# A nanobody against the helix and strand of a YkoF-like protein

The binder covers a helix, the loop that follows it and an adjoining strand, a surface that mixes small hydrophobic patches with acidic side chains. The target is a putative thiamin/hydroxymethyl pyrimidine-binding YkoF domain protein from Prolixibacteraceae, and the binder is a 125-residue nanobody.

Target sequence: MQVAVEISLYPLSDDFEKPVDTFLSLLANNPTIEVEPGKMSSIISGELADIMQALSQAMEEVFAQSPAVFNLKISNCCPV

Starting nanobody: QVQLVESGGGSVQAGGSLRLSCAASGSTSSLALLGWFRQAPGKEREGVAALLSFSDNTYYANSVKGRFTVSLDNAKNTVYLQMNSLKPEDTALYYCAAARRFGLDNLDPNRYDYWGQGTQVTVSA

Backbone model:
Amino acid sequence: MQVAVEISLYPLSDDFEKPVDTFLSLLANNPTIEVEPGKMSSIISGELADIMQALSQAMEEVFAQSPAVFNLKISNCCPV
Amino acid sequence: QVQLVESGGGSVQAGGSLRLSCAASGSTSSLALLGWFRQAPGKEREGVAALLSFSDNTYYANSVKGRFTVSLDNAKNTVYLQMNSLKPEDTALYYCAAARRFGLDNLDPNRYDYWGQGTQVTVSA
Repeated sequence: MQVAVEISLYPLSDDFEKPVDTFLSLLANNPTIEVEPGKMSSIISGELADIMQALSQAMEEVFAQSPAVFNLKISNCCPV
Repeated sequence: QVQLVESGGGSVQAGGSLRLSCAASGSTSSLALLGWFRQAPGKEREGVAALLSFSDNTYYANSVKGRFTVSLDNAKNTVYLQMNSLKPEDTALYYCAAARRFGLDNLDPNRYDYWGQGTQVTVSA
């Protein structure tokens, strides 16, 4: 099932760039998904199962480094 | 609005080295993927090397692995292609390109949104 995900990462530390770069780098290890980074959020497109697996792995690593909040919007219509 | 300007092309004998530069200007903060492509006469444009602007991830065509190195100077918004051990087969017009997204096959020219005019590299036997 093809979906689009908008995801925002809110690091709860002063160094917000490092958690964002770490997150995007981990997503880049998943060639089955498409990622468009933005200033306030990223758009991810692909198979729902592949995206959720990629997010689970990336979120674990980000949380291991620092406290953060993710906000996700997931839609099965109008993929980018 | 992104503009890409290549430089550093020229003629060199086989076994030699060249370093290409690509200066990016305009709305560059949205660029995730920066790459080098080449096109020889009578052939299709092919991916050579690419990198992600936010990490150490790099991608290379098999034909250039171990000989070419792509790198980025974020302070100058400039991407480089160091080409070592050049062969006559490397002769082509080399293009810098940039994309907003990354994913499957980051060396596919259809992924890239912005292109430079190209710089000629000629490698003589």

Numbering runs sequentially along each chain, with no antibody scheme. All structures and effects here come from computation, and none from experiment.

On the target, the helix presents D21, L24, S25, L27, A28 and N29, the loop P31, T32 and I33, and the strand E34, V35, E36 and P37. The nanobody starts with CDR2 against the helix, CDR1 against P37 and CDR3 mainly along the loop and strand. Each mutant is built on, and compared with, the best design so far, called the template.

## The helix face and target P37

With Y59->W in CDR2, the nanobody is predicted to bind more strongly than the starting design. The tyrosine only grazes target A28, whereas the tryptophan rests against it, and binder F54 trades contact with target S25 for D21. An alanine leaves room on a helix surface, and the broader indole ring probably covers that spot better. This mutant becomes the template.

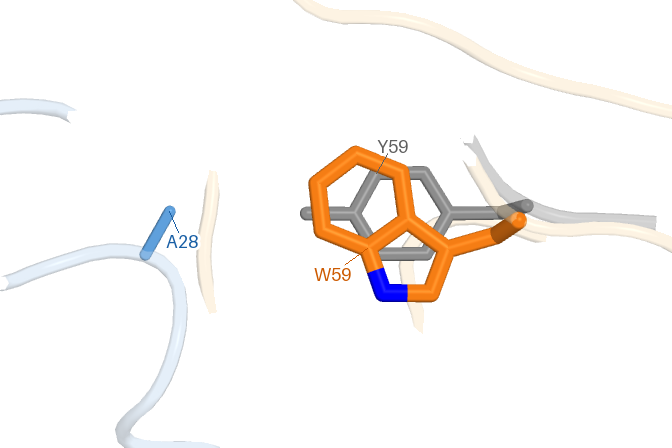
Y59->W beside target A28, with the old side chain in gray, the new one in orange and target residues in blue. Only one of the repeated predictions is pictured each time, with dashes for its possible hydrogen bonds; the text counts only contacts that most of the models share.

For A32->N in CDR1, the computed verdict is roughly neutral for binding. Alanine and asparagine both lie against target P37, whose ring offers the amide no hydrogen-bonding partner. The template keeps its alanine.

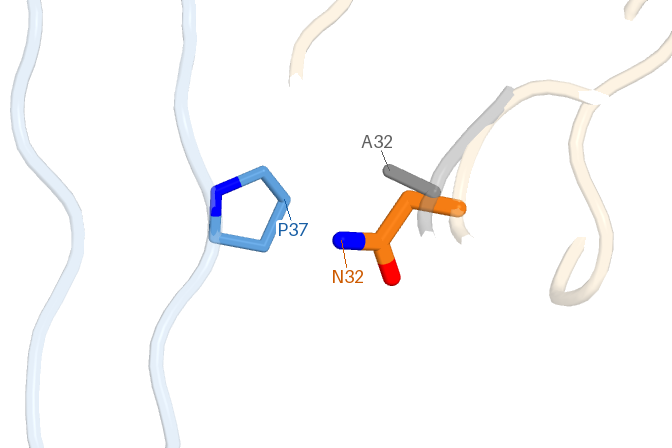
A32->N next to target P37.

When A32->N is paired with N106->E in CDR3, predicted binding improves over the template. Binder N32 still touches target P37, and position 106 has no lasting contact with the target as either residue. The differences lie elsewhere: binder F102 reaches target L24, and binder L104 gives up packing against P31 while forming backbone hydrogen bonds with P31 and I33. Since A32->N alone changes little, the gain seems to need E106, alone or with N32, perhaps through an effect on the shape of CDR3. Both mutations are carried forward.

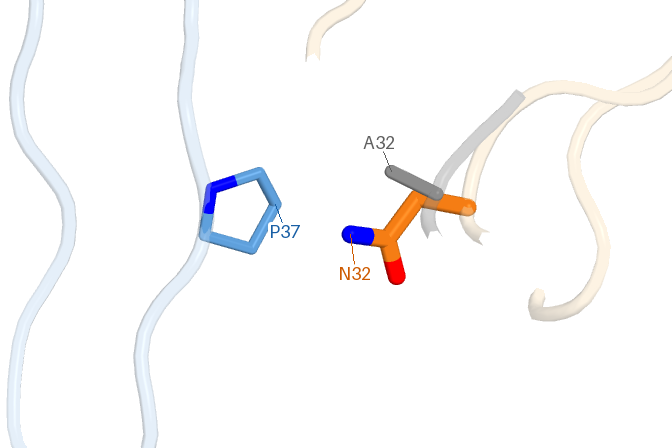
A32->N, one mutation of the pair, beside target P37.

## CDR3 along the loop and target E34

In the model, L104->R with R111->S appears severely detrimental to binding. Binder L104 lies across target T32, I33 and E34, with backbone hydrogen bonds to P31 and I33. Arginine retains only the E34 contact, where it forms a salt bridge, while S111 loses the bridge that R111 makes to the same glutamate. The new charge pair evidently does not make up for what is lost, though this mutant cannot divide the blame.

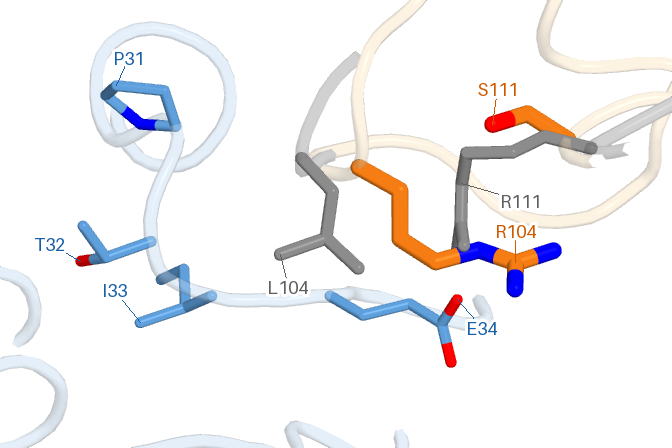
L104->R and R111->S near target P31, T32, I33 and E34.

The predicted effect of L104->Q on binding is negative. Glutamine keeps the backbone bond to target P31 and the contact with E34, but loses the bond to I33 and the packing against T32 and I33. Leucine's branched, nonpolar side chain may be what seats the backbone against this loop.

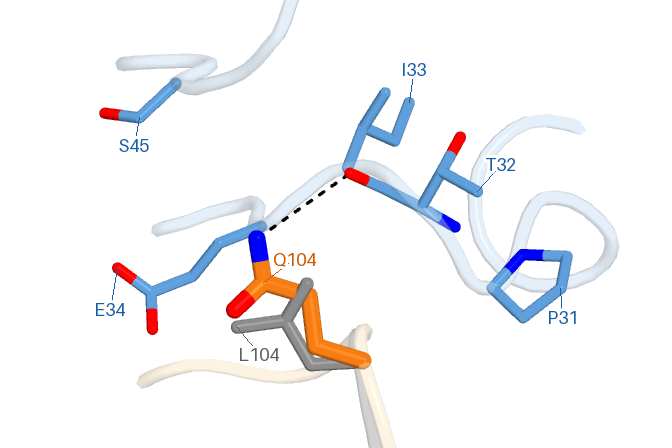
L104->Q among target P31, T32, I33, E34 and S45.

## Contacts around target A28 and E34

The L52->M mutant, in CDR2, is expected to bind more weakly than the template. Methionine makes fuller contact with target A28 than leucine does, and binder F102 gains contact with L27. These additions do not explain the decline, although a more flexible side chain may cost more to hold in place.

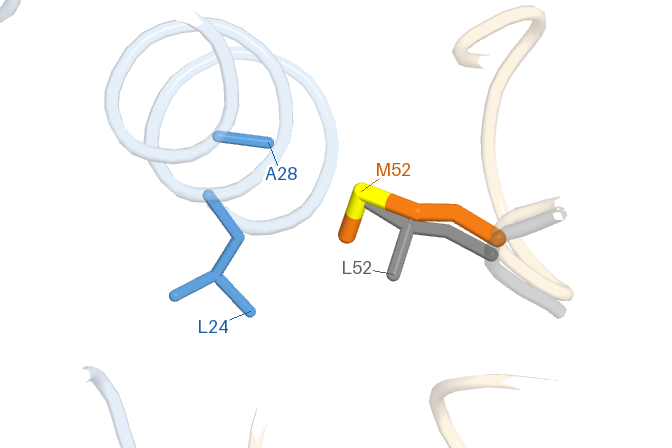
L52->M facing target L24 and A28.

The modelled verdict on R111->K is destabilizing for binding. Lysine preserves the salt bridge with target E34, yet binder N32, F54 and W59 lose their contacts with P37, D21 and A28, respectively. Arginine's broad guanidinium group may set the nanobody's orientation in a way that charge alone does not.

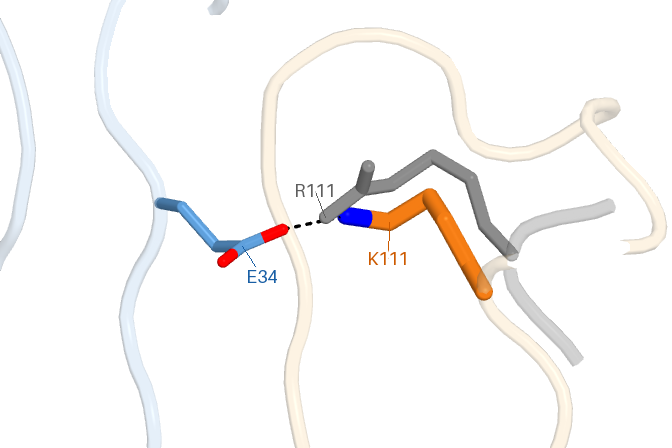
R111->K opposite target E34.

On reverting W59->Y, predicted binding deteriorates sharply versus the template. The mutant cannot be placed on the target with confidence, so its contacts are unknown. The result agrees with the earlier preference for tryptophan over target A28, but the starting design does dock with tyrosine, so the size of the loss may depend on the other mutations.

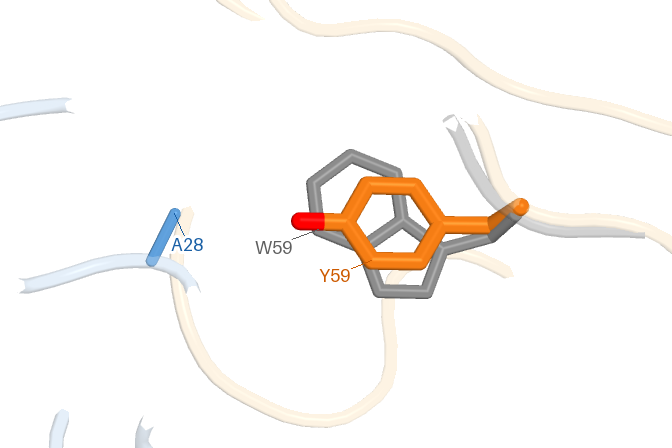
W59->Y beside target A28, with the mutant laid onto the template's pose.

## The loop and the helix rim

The combination of N32->T and L104->E appears strongly detrimental to computed binding. No reliable complex emerges to compare with the template's contacts at target P37 and along the loop. Putting a glutamate beside target E34 could cause repulsion as well as remove leucine's packing, but the threonine's share is not isolated.

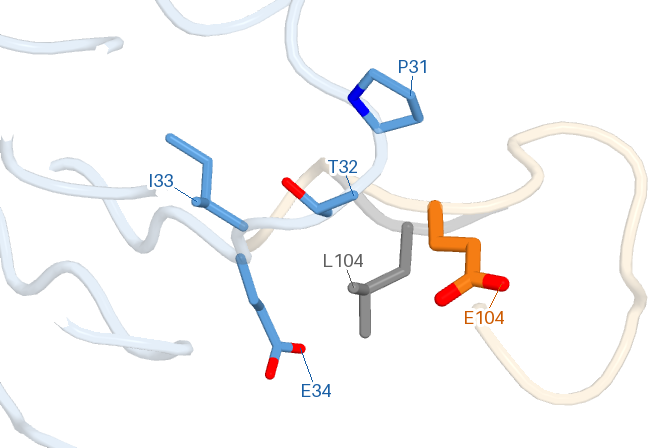
L104->E, one mutation of the pair, by target P31, T32, I33 and E34.

The effect of S55->G in CDR2 is predicted to be positive for binding. Serine and glycine both just brush target S25, but in the mutant, nearby binder N57 gains a hydrogen bond to that residue. Glycine allows backbone angles that are unfavorable for other residues, which may let CDR2 settle against the helix. This mutant becomes the template.

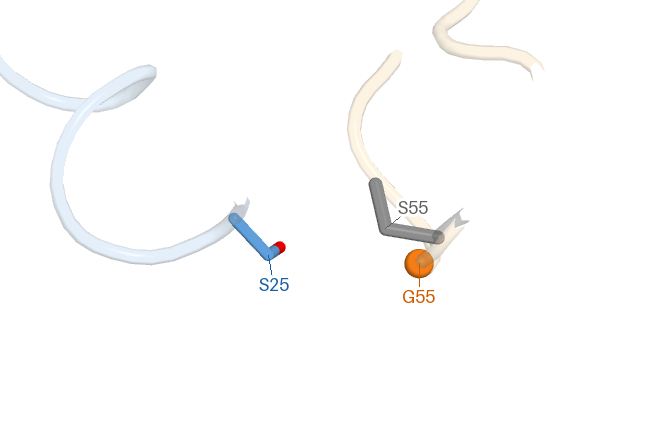
S55->G next to target S25.

## Between helix and strand

With F102->M in CDR3, the nanobody is computed to bind more weakly than the template. Methionine touches the same target residues as phenylalanine, L24, A28, V35 and P37, and keeps the backbone hydrogen bond to V35. Nearby, binder L104 switches a backbone bond from target P31 to N30, and binder L52 and R111 draw closer to A28 and E34. A rigid aromatic ring probably fills this hydrophobic patch better than a thin, flexible chain.

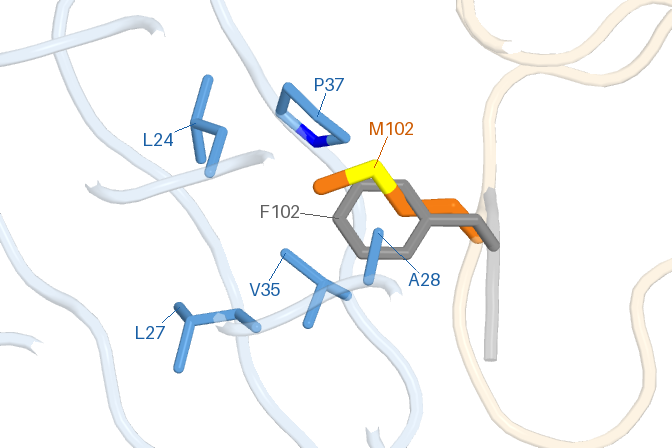
F102->M amid target L24, L27, A28, V35 and P37.

Taken together, N32->Y and L52->F are strongly destabilizing for predicted binding. Binder Y32 stays against target P37, and F52 spreads over L24, S25 and A28. Despite small gains by binder F102 and R111, F54 loses target L24, N57 loses its packing against S25, and R100 loses a salt bridge to E36. The added rings may push their neighbors out of place, though neither is tested alone.

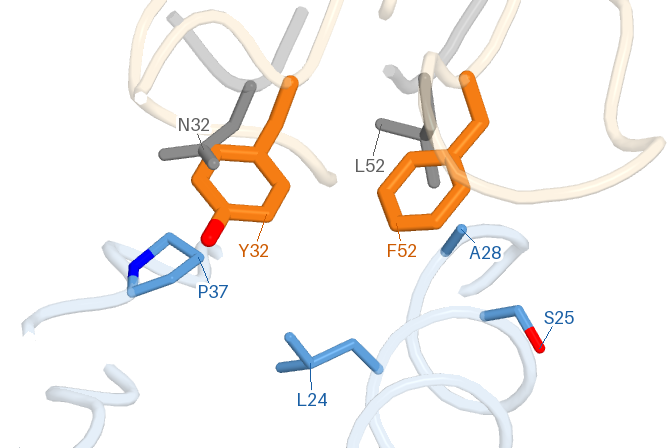
L52->F and N32->Y near target L24, S25, A28 and P37.

## The acidic strand and the flanking loops

With R101->W in CDR3, modelled binding falls far below the template's. Arginine lies along target E34 and E36 and forms a salt bridge with E36. Tryptophan also reaches V35 and I43, and binder F54, N57 and R100 pick up contacts, but the salt bridge gives way to a hydrogen bond. Between these glutamates, positive charge seems to be worth more than extra covered surface.

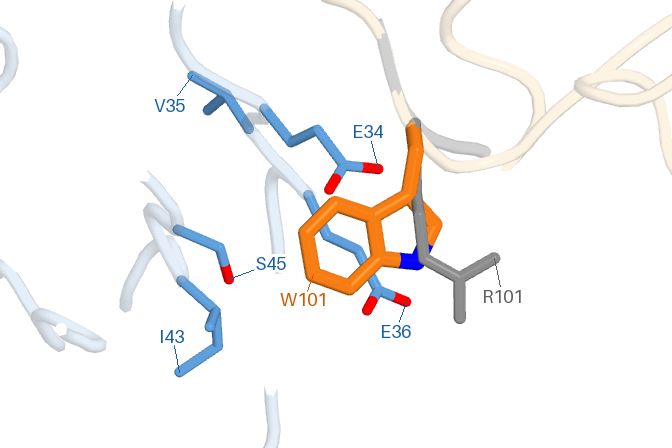
R101->W over target E34, V35, E36, I43 and S45.

On its own, L104->R appears detrimental to binding in the prediction. Arginine only skims target P31 through E34, without leucine's backbone hydrogen bonds or close packing. The loss is milder than when R111->S accompanies it, which suggests that removing R111 adds harm, although the templates differ.

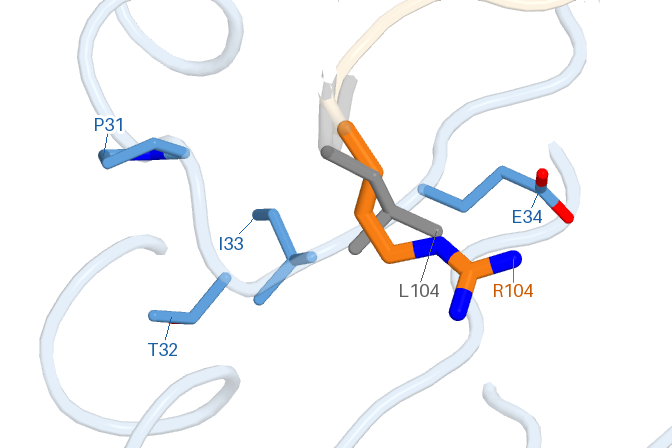
L104->R along target P31, T32, I33 and E34.

The expected effect of N57->I with G103->R on binding is strongly negative. The model finds no dependable placement for this mutant. In the template, binder N57 hydrogen-bonds to target S25 and N29, which an isoleucine side chain cannot do, and G103 sits lightly against I33 and E34, where arginine may not fit. Either change could be responsible.

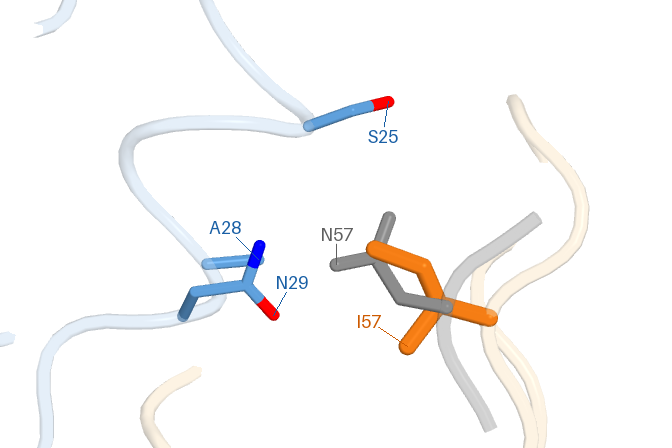
N57->I, one mutation of the pair, facing target S25, A28 and N29.

The mutant carrying N32->S and D105->N is predicted to bind about as strongly as the template. Serine touches target P37 just as asparagine does, and CDR3 position 105 makes no consistent contact with or without its charge. The template is unchanged.

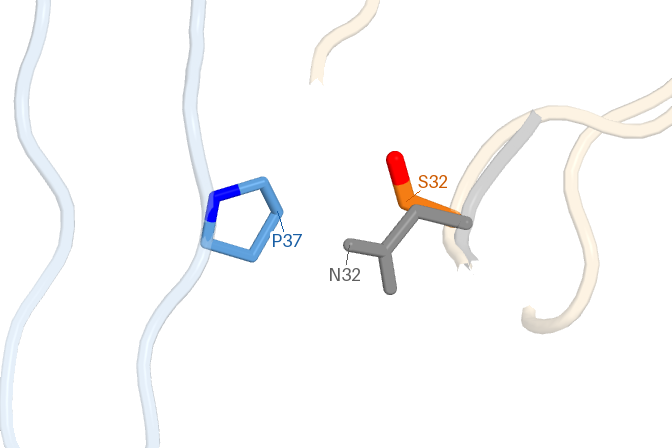
N32->S, one mutation of the pair, beside target P37.

## What this surface favors

The best design carries A32->N, S55->G, Y59->W and N106->E. It is predicted to bind far better than the starting nanobody, with moderate confidence in the modelled interface.

Best design: QVQLVESGGGSVQAGGSLRLSCAASGSTSSLNLLGWFRQAPGKEREGVAALLSFGDNTWYANSVKGRFTVSLDNAKNTVYLQMNSLKPEDTALYYCAAARRFGLDELDPNRYDYWGQGTQVTVSA

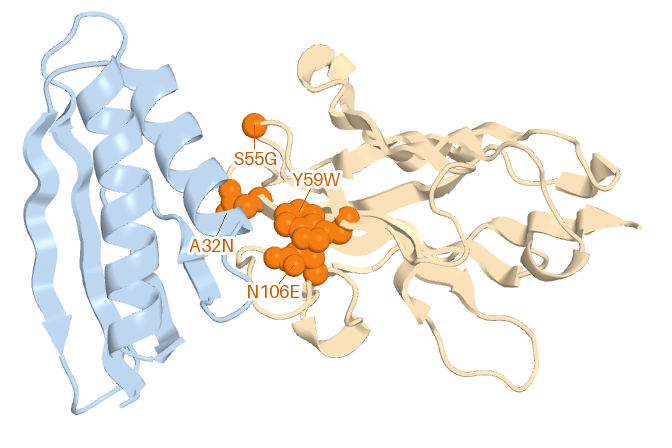
The whole final complex, with the target in pale blue, the binder in pale orange and side chains that differ from the start as orange spheres.

The predictions favor a hydrophobic center held by polar contacts on either side. Binder position 102 suits phenylalanine between target L24, A28, V35 and P37, and position 59 suits tryptophan over A28. Leucine at 104 fits the target loop, where its backbone bonds to P31 and I33. The acidic strand favors arginine at 101 against E36 and at 111 against E34, with R100 also pairing with E36. On the helix, the best design uses glycine at 55 and asparagine at 57, which bonds to S25 and N29. Glutamate at 106 is worth keeping, though any benefit seems indirect, and position 32 tolerates alanine, asparagine or serine.

The predictions argue against polar or charged residues at 104, methionine at 52 or 102, lysine at 111, and added aromatic bulk at 32 and 52 together. They also disfavor trading the charge at 101 for a larger ring: on this surface, touching more target residues does not by itself improve predicted binding.